The target was the acyl carrier protein of an Actinomycetota bacterium.

Target sequence: MTTSDVHELVRSAIADIAPDVDPSDVDADLHDDLGLDSMDLLNLTAVVVQRSGVEIPERDLAALRTLRHLEAYLDVRLR

Starting nanobody (VHH), numbered sequentially along the chain: EVQLVESGGGLVQAGGSLRLSCVASGIPLSIGRTAWYRQPPGNERDWVATIKREKTKYADSVKGRFTVSRDNAKNTLYLQMNSLEPEDTATYYCWDGFFNIWGQGTLVTVSS

In silico complex, binder last:
């Protein structure tokens, strides 16, 4: 899976779980700037697992503060 | 049995108002993100408005004209549509984000 495919996967996943959120600034904080709470983030990981096969343990999820972090996480695991 | 049932659609003249309702069965709407979408004839389904807890957000095309609200005691999501335009003609769908459940839709036709 390419970096472009990961980017589109993440944007599509955001649109599915939170259509009111603008994902264009990949450096925005998921919680503080985008307003995604812990339930939203769990739903996001469920979509990501479903579409990519990459599981994100809760320990790792707590460290992923931005969409850029999430994309980098997936890039490493989808090579 | 989990169901979302929309109602309140119909034919209305431009400039008019309609209020759509979405009654949920089997789940409480209060626990998650709920939204209205619409699908214009021959087009893709578009996001319209979201309510999560007490926060609301709107698509730019409907800001100032539409208001989303939720009555937790009635387990019902509402969409108040004012100053309707022919471009608002669509089938309107209720969506629950916690369970990812859709209603069957209610048709709104706005004549000029």

Every structure here was computed, and every statement about binding rests on a prediction rather than a measurement.

## Candidate 1: R33K

The substitution R33K, in the nanobody's CDR1, was predicted to impair binding severely. R33 had rested against target A18 and formed salt bridges with target D20 and D40, whereas the lysine variant could not be placed reliably. Since lysine keeps the charge, the site probably depended on arginine's longer reach and broad guanidinium group. The starting design remained the baseline.

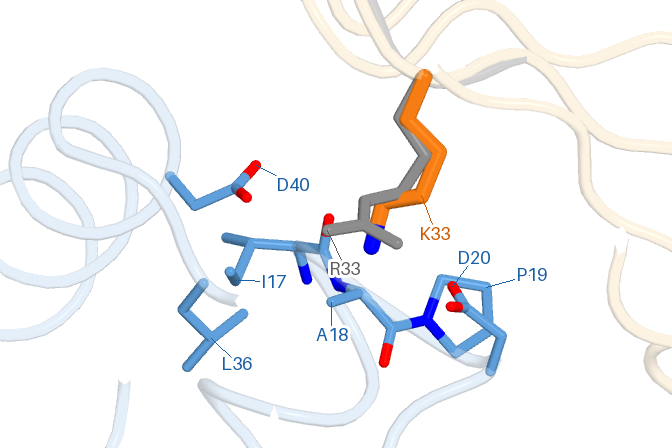
R33K is laid onto the earlier design's pose, with the old side chain gray, the new one orange, and target residues including A18, D20 and D40 blue. Each close-up shows one of several predicted models, with close polar atoms joined by dashes; some don't hold up in repeat predictions, and the text doesn't count them.

## Candidate 2: F98H

With F98H in CDR3, the nanobody was predicted to bind better. Both rings lay against target M39, so the contacts did not explain the gain, although a polar imidazole may suit this acidic neighborhood better than a phenyl ring. F98H was carried into the baseline.

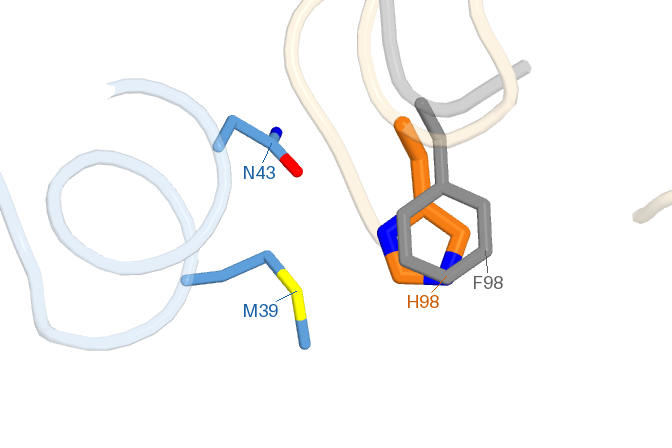
F98H is shown beside target M39 and N43.

## Candidate 3: R33K/G97P/H98R

Combining R33K in CDR1 with G97P/H98R in CDR3 made the modelled interaction far weaker. In the baseline, the backbone of G97 hydrogen-bonded to target N43 and H98 touched target M39; the variant had no dependable binding pose. Proline restricts the backbone and lacks an amide hydrogen, but R33K had been damaging alone, so the CDR3 changes could not be judged. None was kept.

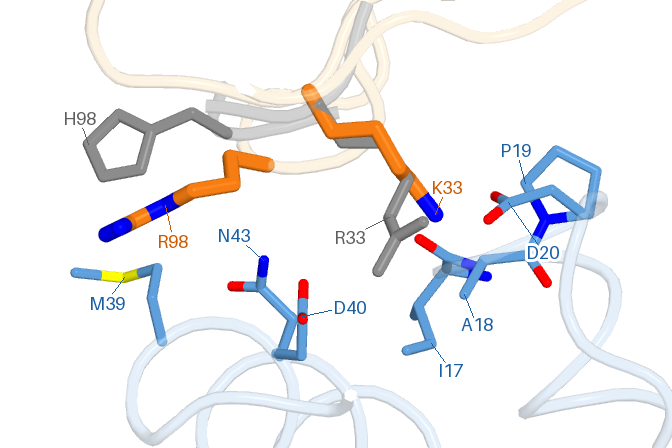
R33K and H98R are overlaid on the earlier pose near target D20, M39, D40 and N43.

## Candidate 4: T34L/R53G/T56L

T34L in CDR1, together with R53G/T56L in CDR2, gave a much higher predicted affinity. None of these positions touched the target consistently before or after the change. R53 had paired with target D37 in the starting design, but that salt bridge was already absent from the baseline.

The differences appeared elsewhere. Binder R33 gained a hydrogen bond to the backbone of target G35, and binder H98 gained hydrogen bonds to target D37 and D40, while binder K52 lost its salt bridge to D40. The substitutions may have let the loops settle differently, although no single one could be credited. All three joined F98H in the baseline.

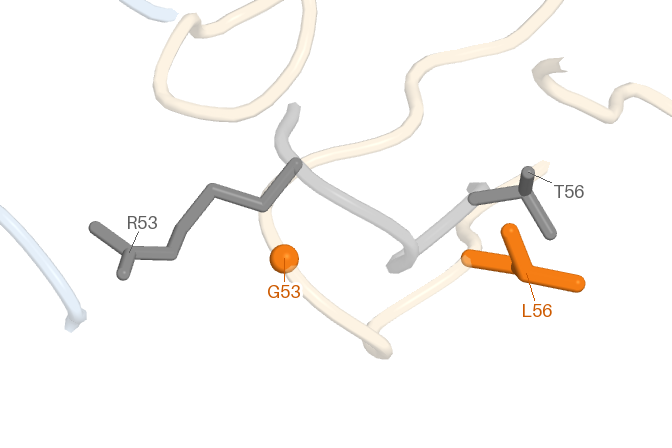
R53G and T56L are shown, with no target residue near enough to be drawn.

## Candidate 5: H98Y

H98Y in CDR3 left predicted affinity about the same. Tyrosine preserved the hydrogen bond to target D37, the packing against M39 and the backbone hydrogen bond to N43. It lost the bond to target D40 but added packing against D37, while binder K52 regained its salt bridge to D40 and bonded to the backbone of target G35. These exchanges apparently balanced, and the baseline kept histidine.

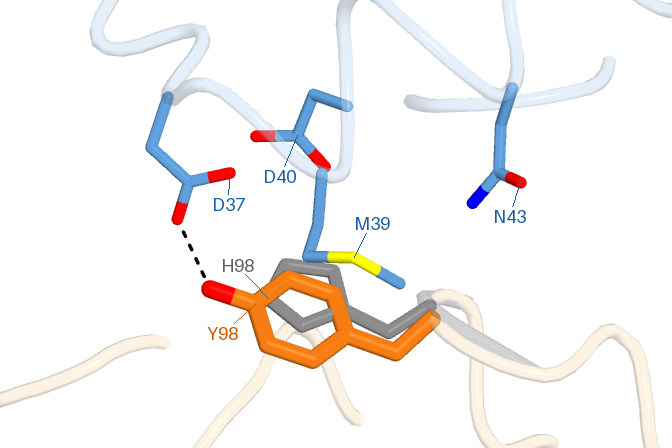
H98Y is shown among target D37, M39, D40 and N43.

## Candidate 6: S30G/H98Y/N100R

The candidate carrying S30G in CDR1 and H98Y/N100R in CDR3 was expected to be a much weaker binder. Position 30 made no lasting contact either way, and R100 only grazed target N43, A46, V47 and Q50. Y98 still met target M39 but made none of histidine's hydrogen bonds. Binder R33 lost its bond to target G35, while binder K52 picked up G35 and D40. Since H98Y alone was tolerated, the harm probably came from the other substitutions or from the combination. The baseline stood.

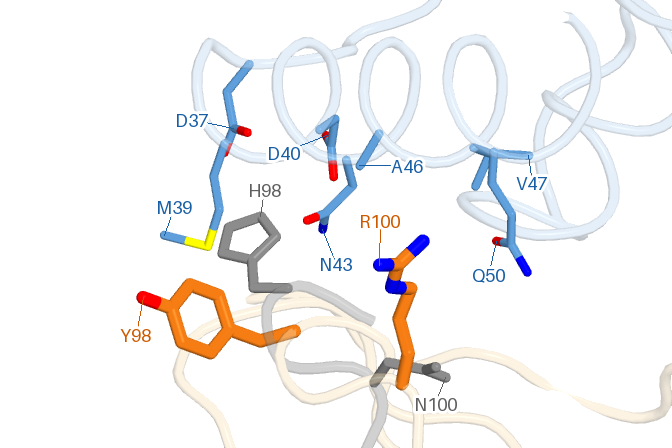
H98Y and N100R are shown with target D37, M39, D40, N43, A46, V47 and Q50.

## Candidate 7: T50H/W95M/H98F

T50H in CDR2 with W95M/H98F in CDR3 was predicted to bind far worse. T50 had sat against target D20, and W95 against target I17 and P19, but no credible complex emerged for the variant. Methionine lacks tryptophan's broad face, phenylalanine cannot reproduce histidine's side-chain hydrogen bonds, and histidine might crowd position 50. Any of these could have contributed, and the set was discarded.

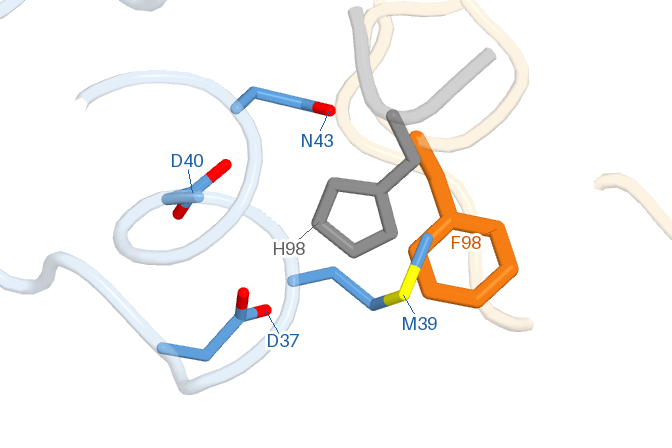
H98F is superimposed on the earlier pose beside target D37, M39, D40 and N43.

## Candidate 8: R33K/K52A/F99N

With R33K/K52A/F99N, one substitution in each CDR, predicted affinity fell sharply. The baseline used R33 to engage target D20, G35 and D40 and K52 to pair with target D37, while F99 only brushed target M39. The variant's placement was uncertain. R33K could have been enough to cause the loss, and removing the K52 charge plausibly added to it. Nothing was carried forward.

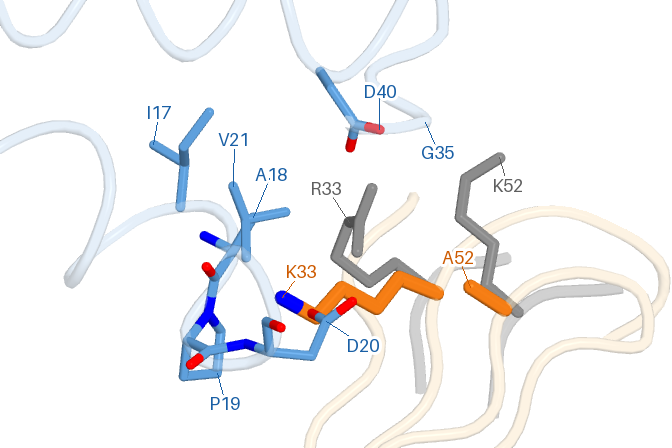
R33K and K52A are laid onto the earlier pose near target A18, D20, G35 and D40.

## Candidate 9: F99Y

The CDR3 substitution F99Y was predicted to bind about as well as the baseline. Tyrosine packed against target M39, which phenylalanine had scarcely reached. The fuller contact brought no evident benefit, suggesting that either aromatic ring could serve here. F99 was retained.

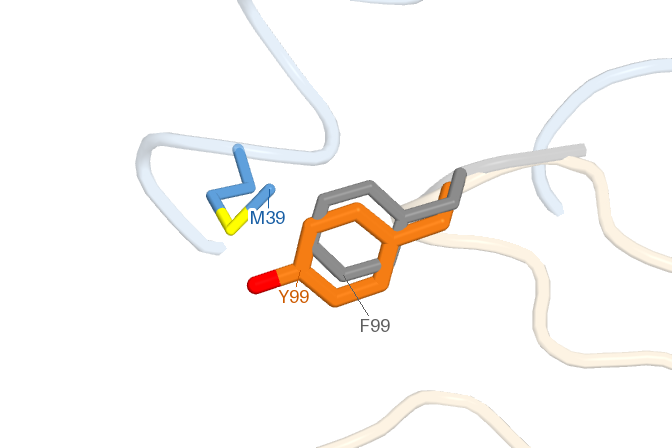
F99Y is shown next to target M39.

## Candidate 10: G97Q

G97Q in CDR3 made the modelled interaction much weaker. The glycine backbone had hydrogen-bonded to target N43, and with glutamine the nanobody found no well-defined position. Glycine fits tight spaces and adopts backbone angles that other residues disfavor, so the added side chain may have crowded the interface or reshaped the loop. G97 stayed.

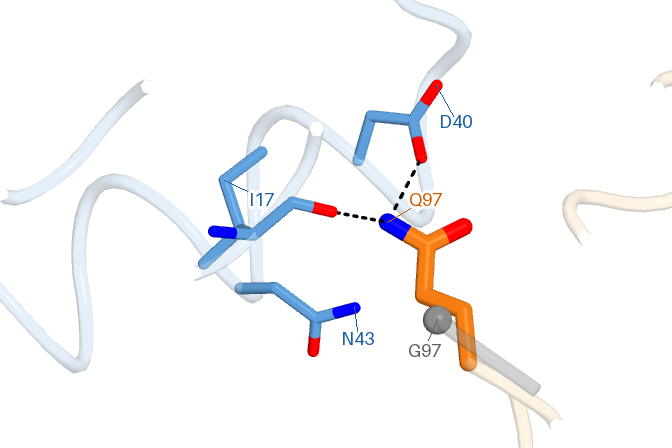
G97Q is shown with target I17, D40 and N43.

## Candidate 11: K52I

K52I in CDR2 was predicted to impair binding greatly. Lysine had formed a salt bridge with target D37, whereas isoleucine made only glancing contact with D37 and D40. A branched hydrocarbon offers carboxylates neither a countercharge nor a hydrogen bond, which probably accounted for the loss. The baseline kept lysine.

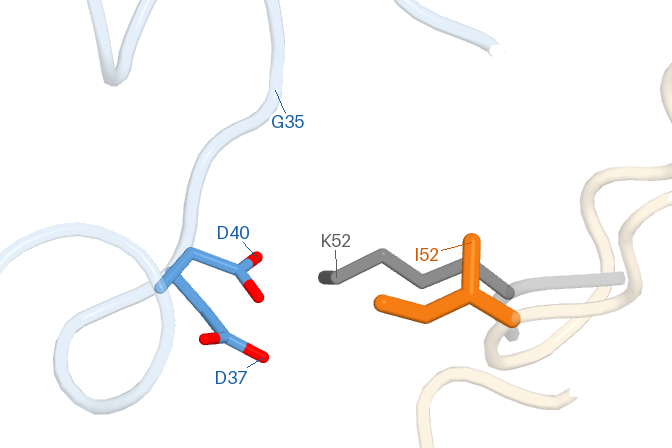
K52I is shown near target G35, D37 and D40.

## Candidate 12: K52V/K57R/F99L

K52V/K57R in CDR2, joined by F99L in CDR3, gave a far lower predicted affinity. R57 kept lysine's packing against target D20 and added a hydrogen bond to its backbone. However, V52 lost the salt bridge to target D37, and L99 lost the faint contact with target M39. Given the result for K52I, the missing charge was the likeliest cause, though the individual effects were not separated. The candidate was dropped.

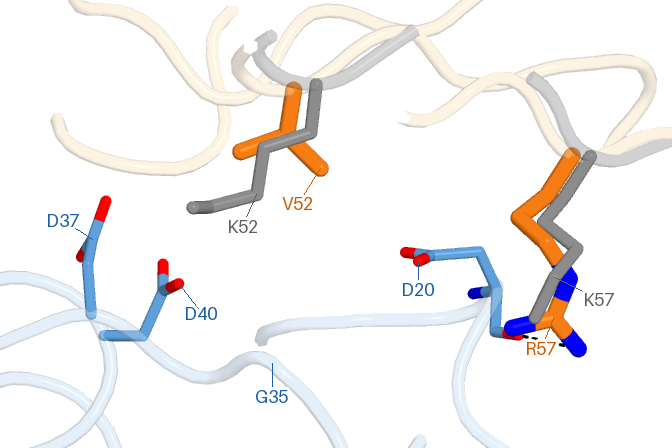
K52V and K57R are shown with target D20, G35, D37 and D40.

## Candidate 13: H98N

With H98N in CDR3, the nanobody was expected to be a far weaker binder. Asparagine still touched target M39, but the hydrogen bonds to target D37, D40 and N43 disappeared. As in candidate 6, binder R33 released target G35 while binder K52 gained G35 and D40. Polarity alone therefore seemed insufficient: histidine and tyrosine may hold a donor where the smaller amide cannot. H98 was kept.

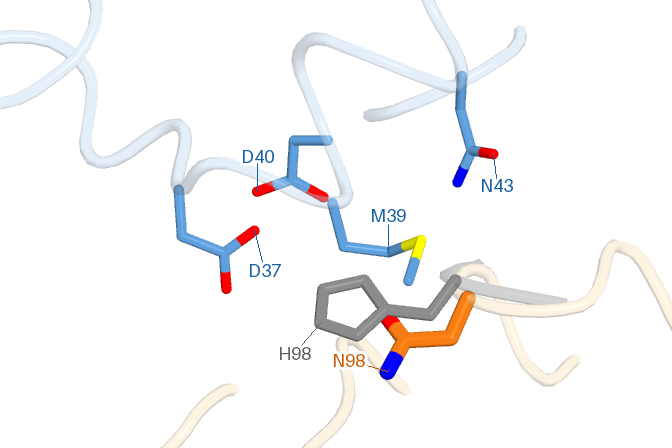
H98N is shown among target D37, M39, D40 and N43.

## Candidate 14: R33F/T50H/K52L

R33F in CDR1 with T50H/K52L in CDR2 was predicted to bind much worse. The substitutions removed the charges that had paired with target D20, D37 and D40 and enlarged a residue lying against D20. No reliable pose resulted. Hydrophobic side chains were probably a poor match for these aspartates, but the blame could not be apportioned. The baseline was unchanged.

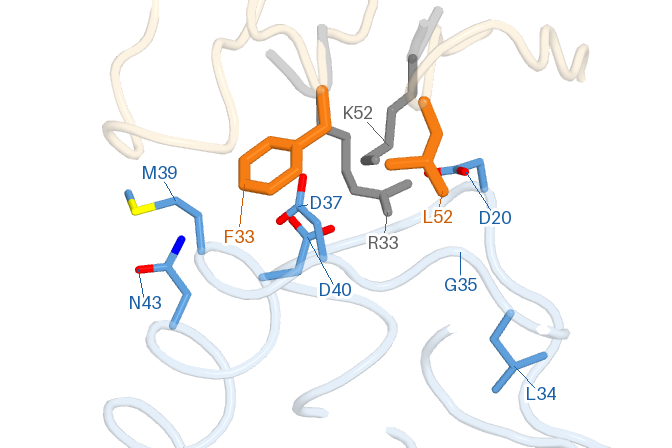
R33F and K52L are overlaid on the earlier pose near target D20, G35, D37 and D40.

## Candidate 15: R33P

R33P in CDR1 lowered predicted affinity steeply. Arginine had linked target A18, D20, G35 and D40, and the variant could not be positioned with confidence. Proline supplies neither charge nor hydrogen-bond donors and might also distort the loop. Because lysine had fared badly too, losing arginine's particular interactions was the simplest explanation. R33 remained.

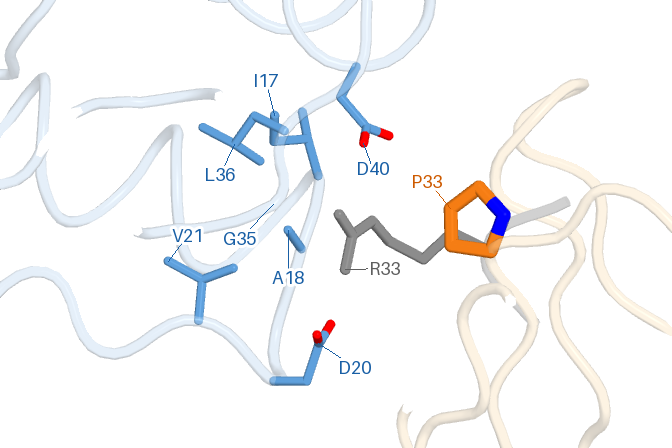
R33P is superimposed on the earlier pose beside target A18, D20, G35 and D40.

## Candidate 16: K52T

With K52T in CDR2, the modelled interaction became far weaker. Lysine had reached target D37, but the threonine variant yielded no trustworthy complex. A short, neutral side chain apparently could not replace the salt bridge, even with a hydroxyl group. The substitution was not adopted.

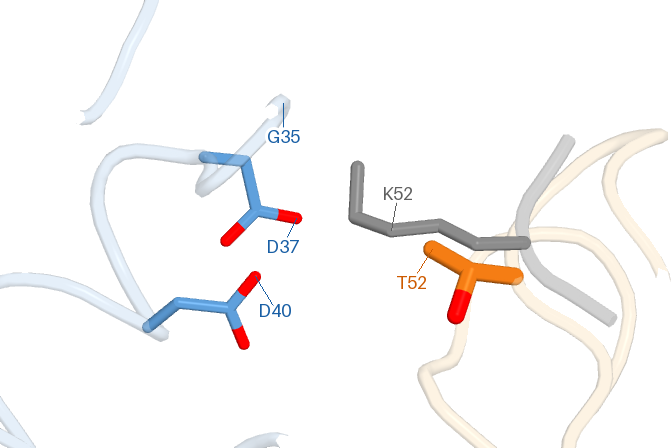
K52T is shown with target G35, D37 and D40.

## Candidate 17: K52L

The CDR2 variant K52L was predicted to bind far worse. Leucine merely skimmed target G35, and the salt bridge to target D37 was gone. Isoleucine, threonine and leucine differ in shape and polarity, so their shared outcome pointed to a need for lysine's charge and reach. The baseline again kept K52.

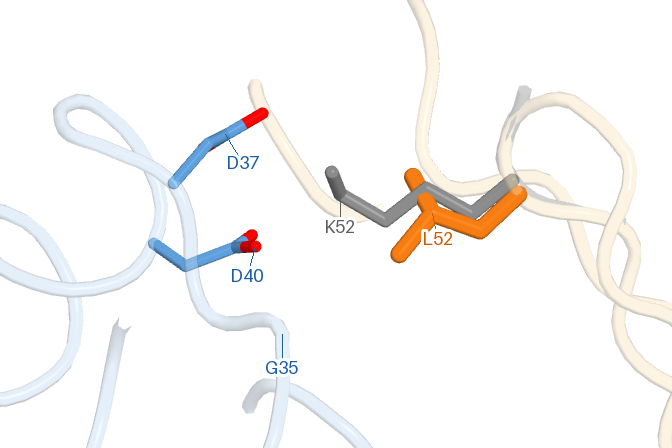
K52L is shown beside target G35, D37 and D40.

## The final design

The best design was candidate 4, which carried T34L/R53G/T56L/F98H and was predicted to bind far better than the starting nanobody, with a confidently modelled interface.

Final sequence: EVQLVESGGGLVQAGGSLRLSCVASGIPLSIGRLAWYRQPPGNERDWVATIKGEKLKYADSVKGRFTVSRDNAKNTLYLQMNSLEPEDTATYYCWDGHFNIWGQGTLVTVSS

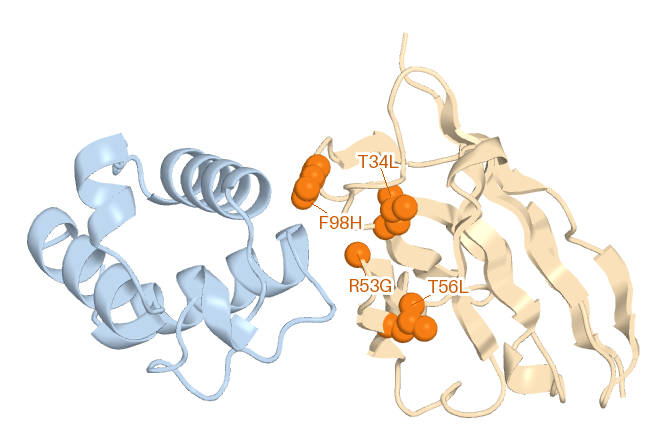
The whole final complex is shown with the target pale blue, the binder pale orange, and the side chains that differ from the start as orange spheres.

The predictions favored a binder that met target D20, D37 and D40 with well-placed charges and hydrogen-bond donors. That meant arginine at binder position 33, bridging D20 and D40, and lysine at 52, paired with D37. Position 98 did best with a hydrogen-bonding ring, histidine or tyrosine, that could also lie against target M39. Glycine was favored at 97, where the backbone bonded to target N43.

Around this polar core, binder Y37, W47 and W95 covered target P19, and binder T50 and K57 rested against target D20, although none was varied alone. The combination of binder L34, G53 and L56 was also favored, apparently through indirect effects, and position 99 accepted phenylalanine or tyrosine.

The predictions argued against replacing binder R33, even with lysine, and against a neutral residue at 52, glutamine at 97 or asparagine at 98. Added contacts at the margins did not compensate when the central salt bridges and hydrogen bonds were lost.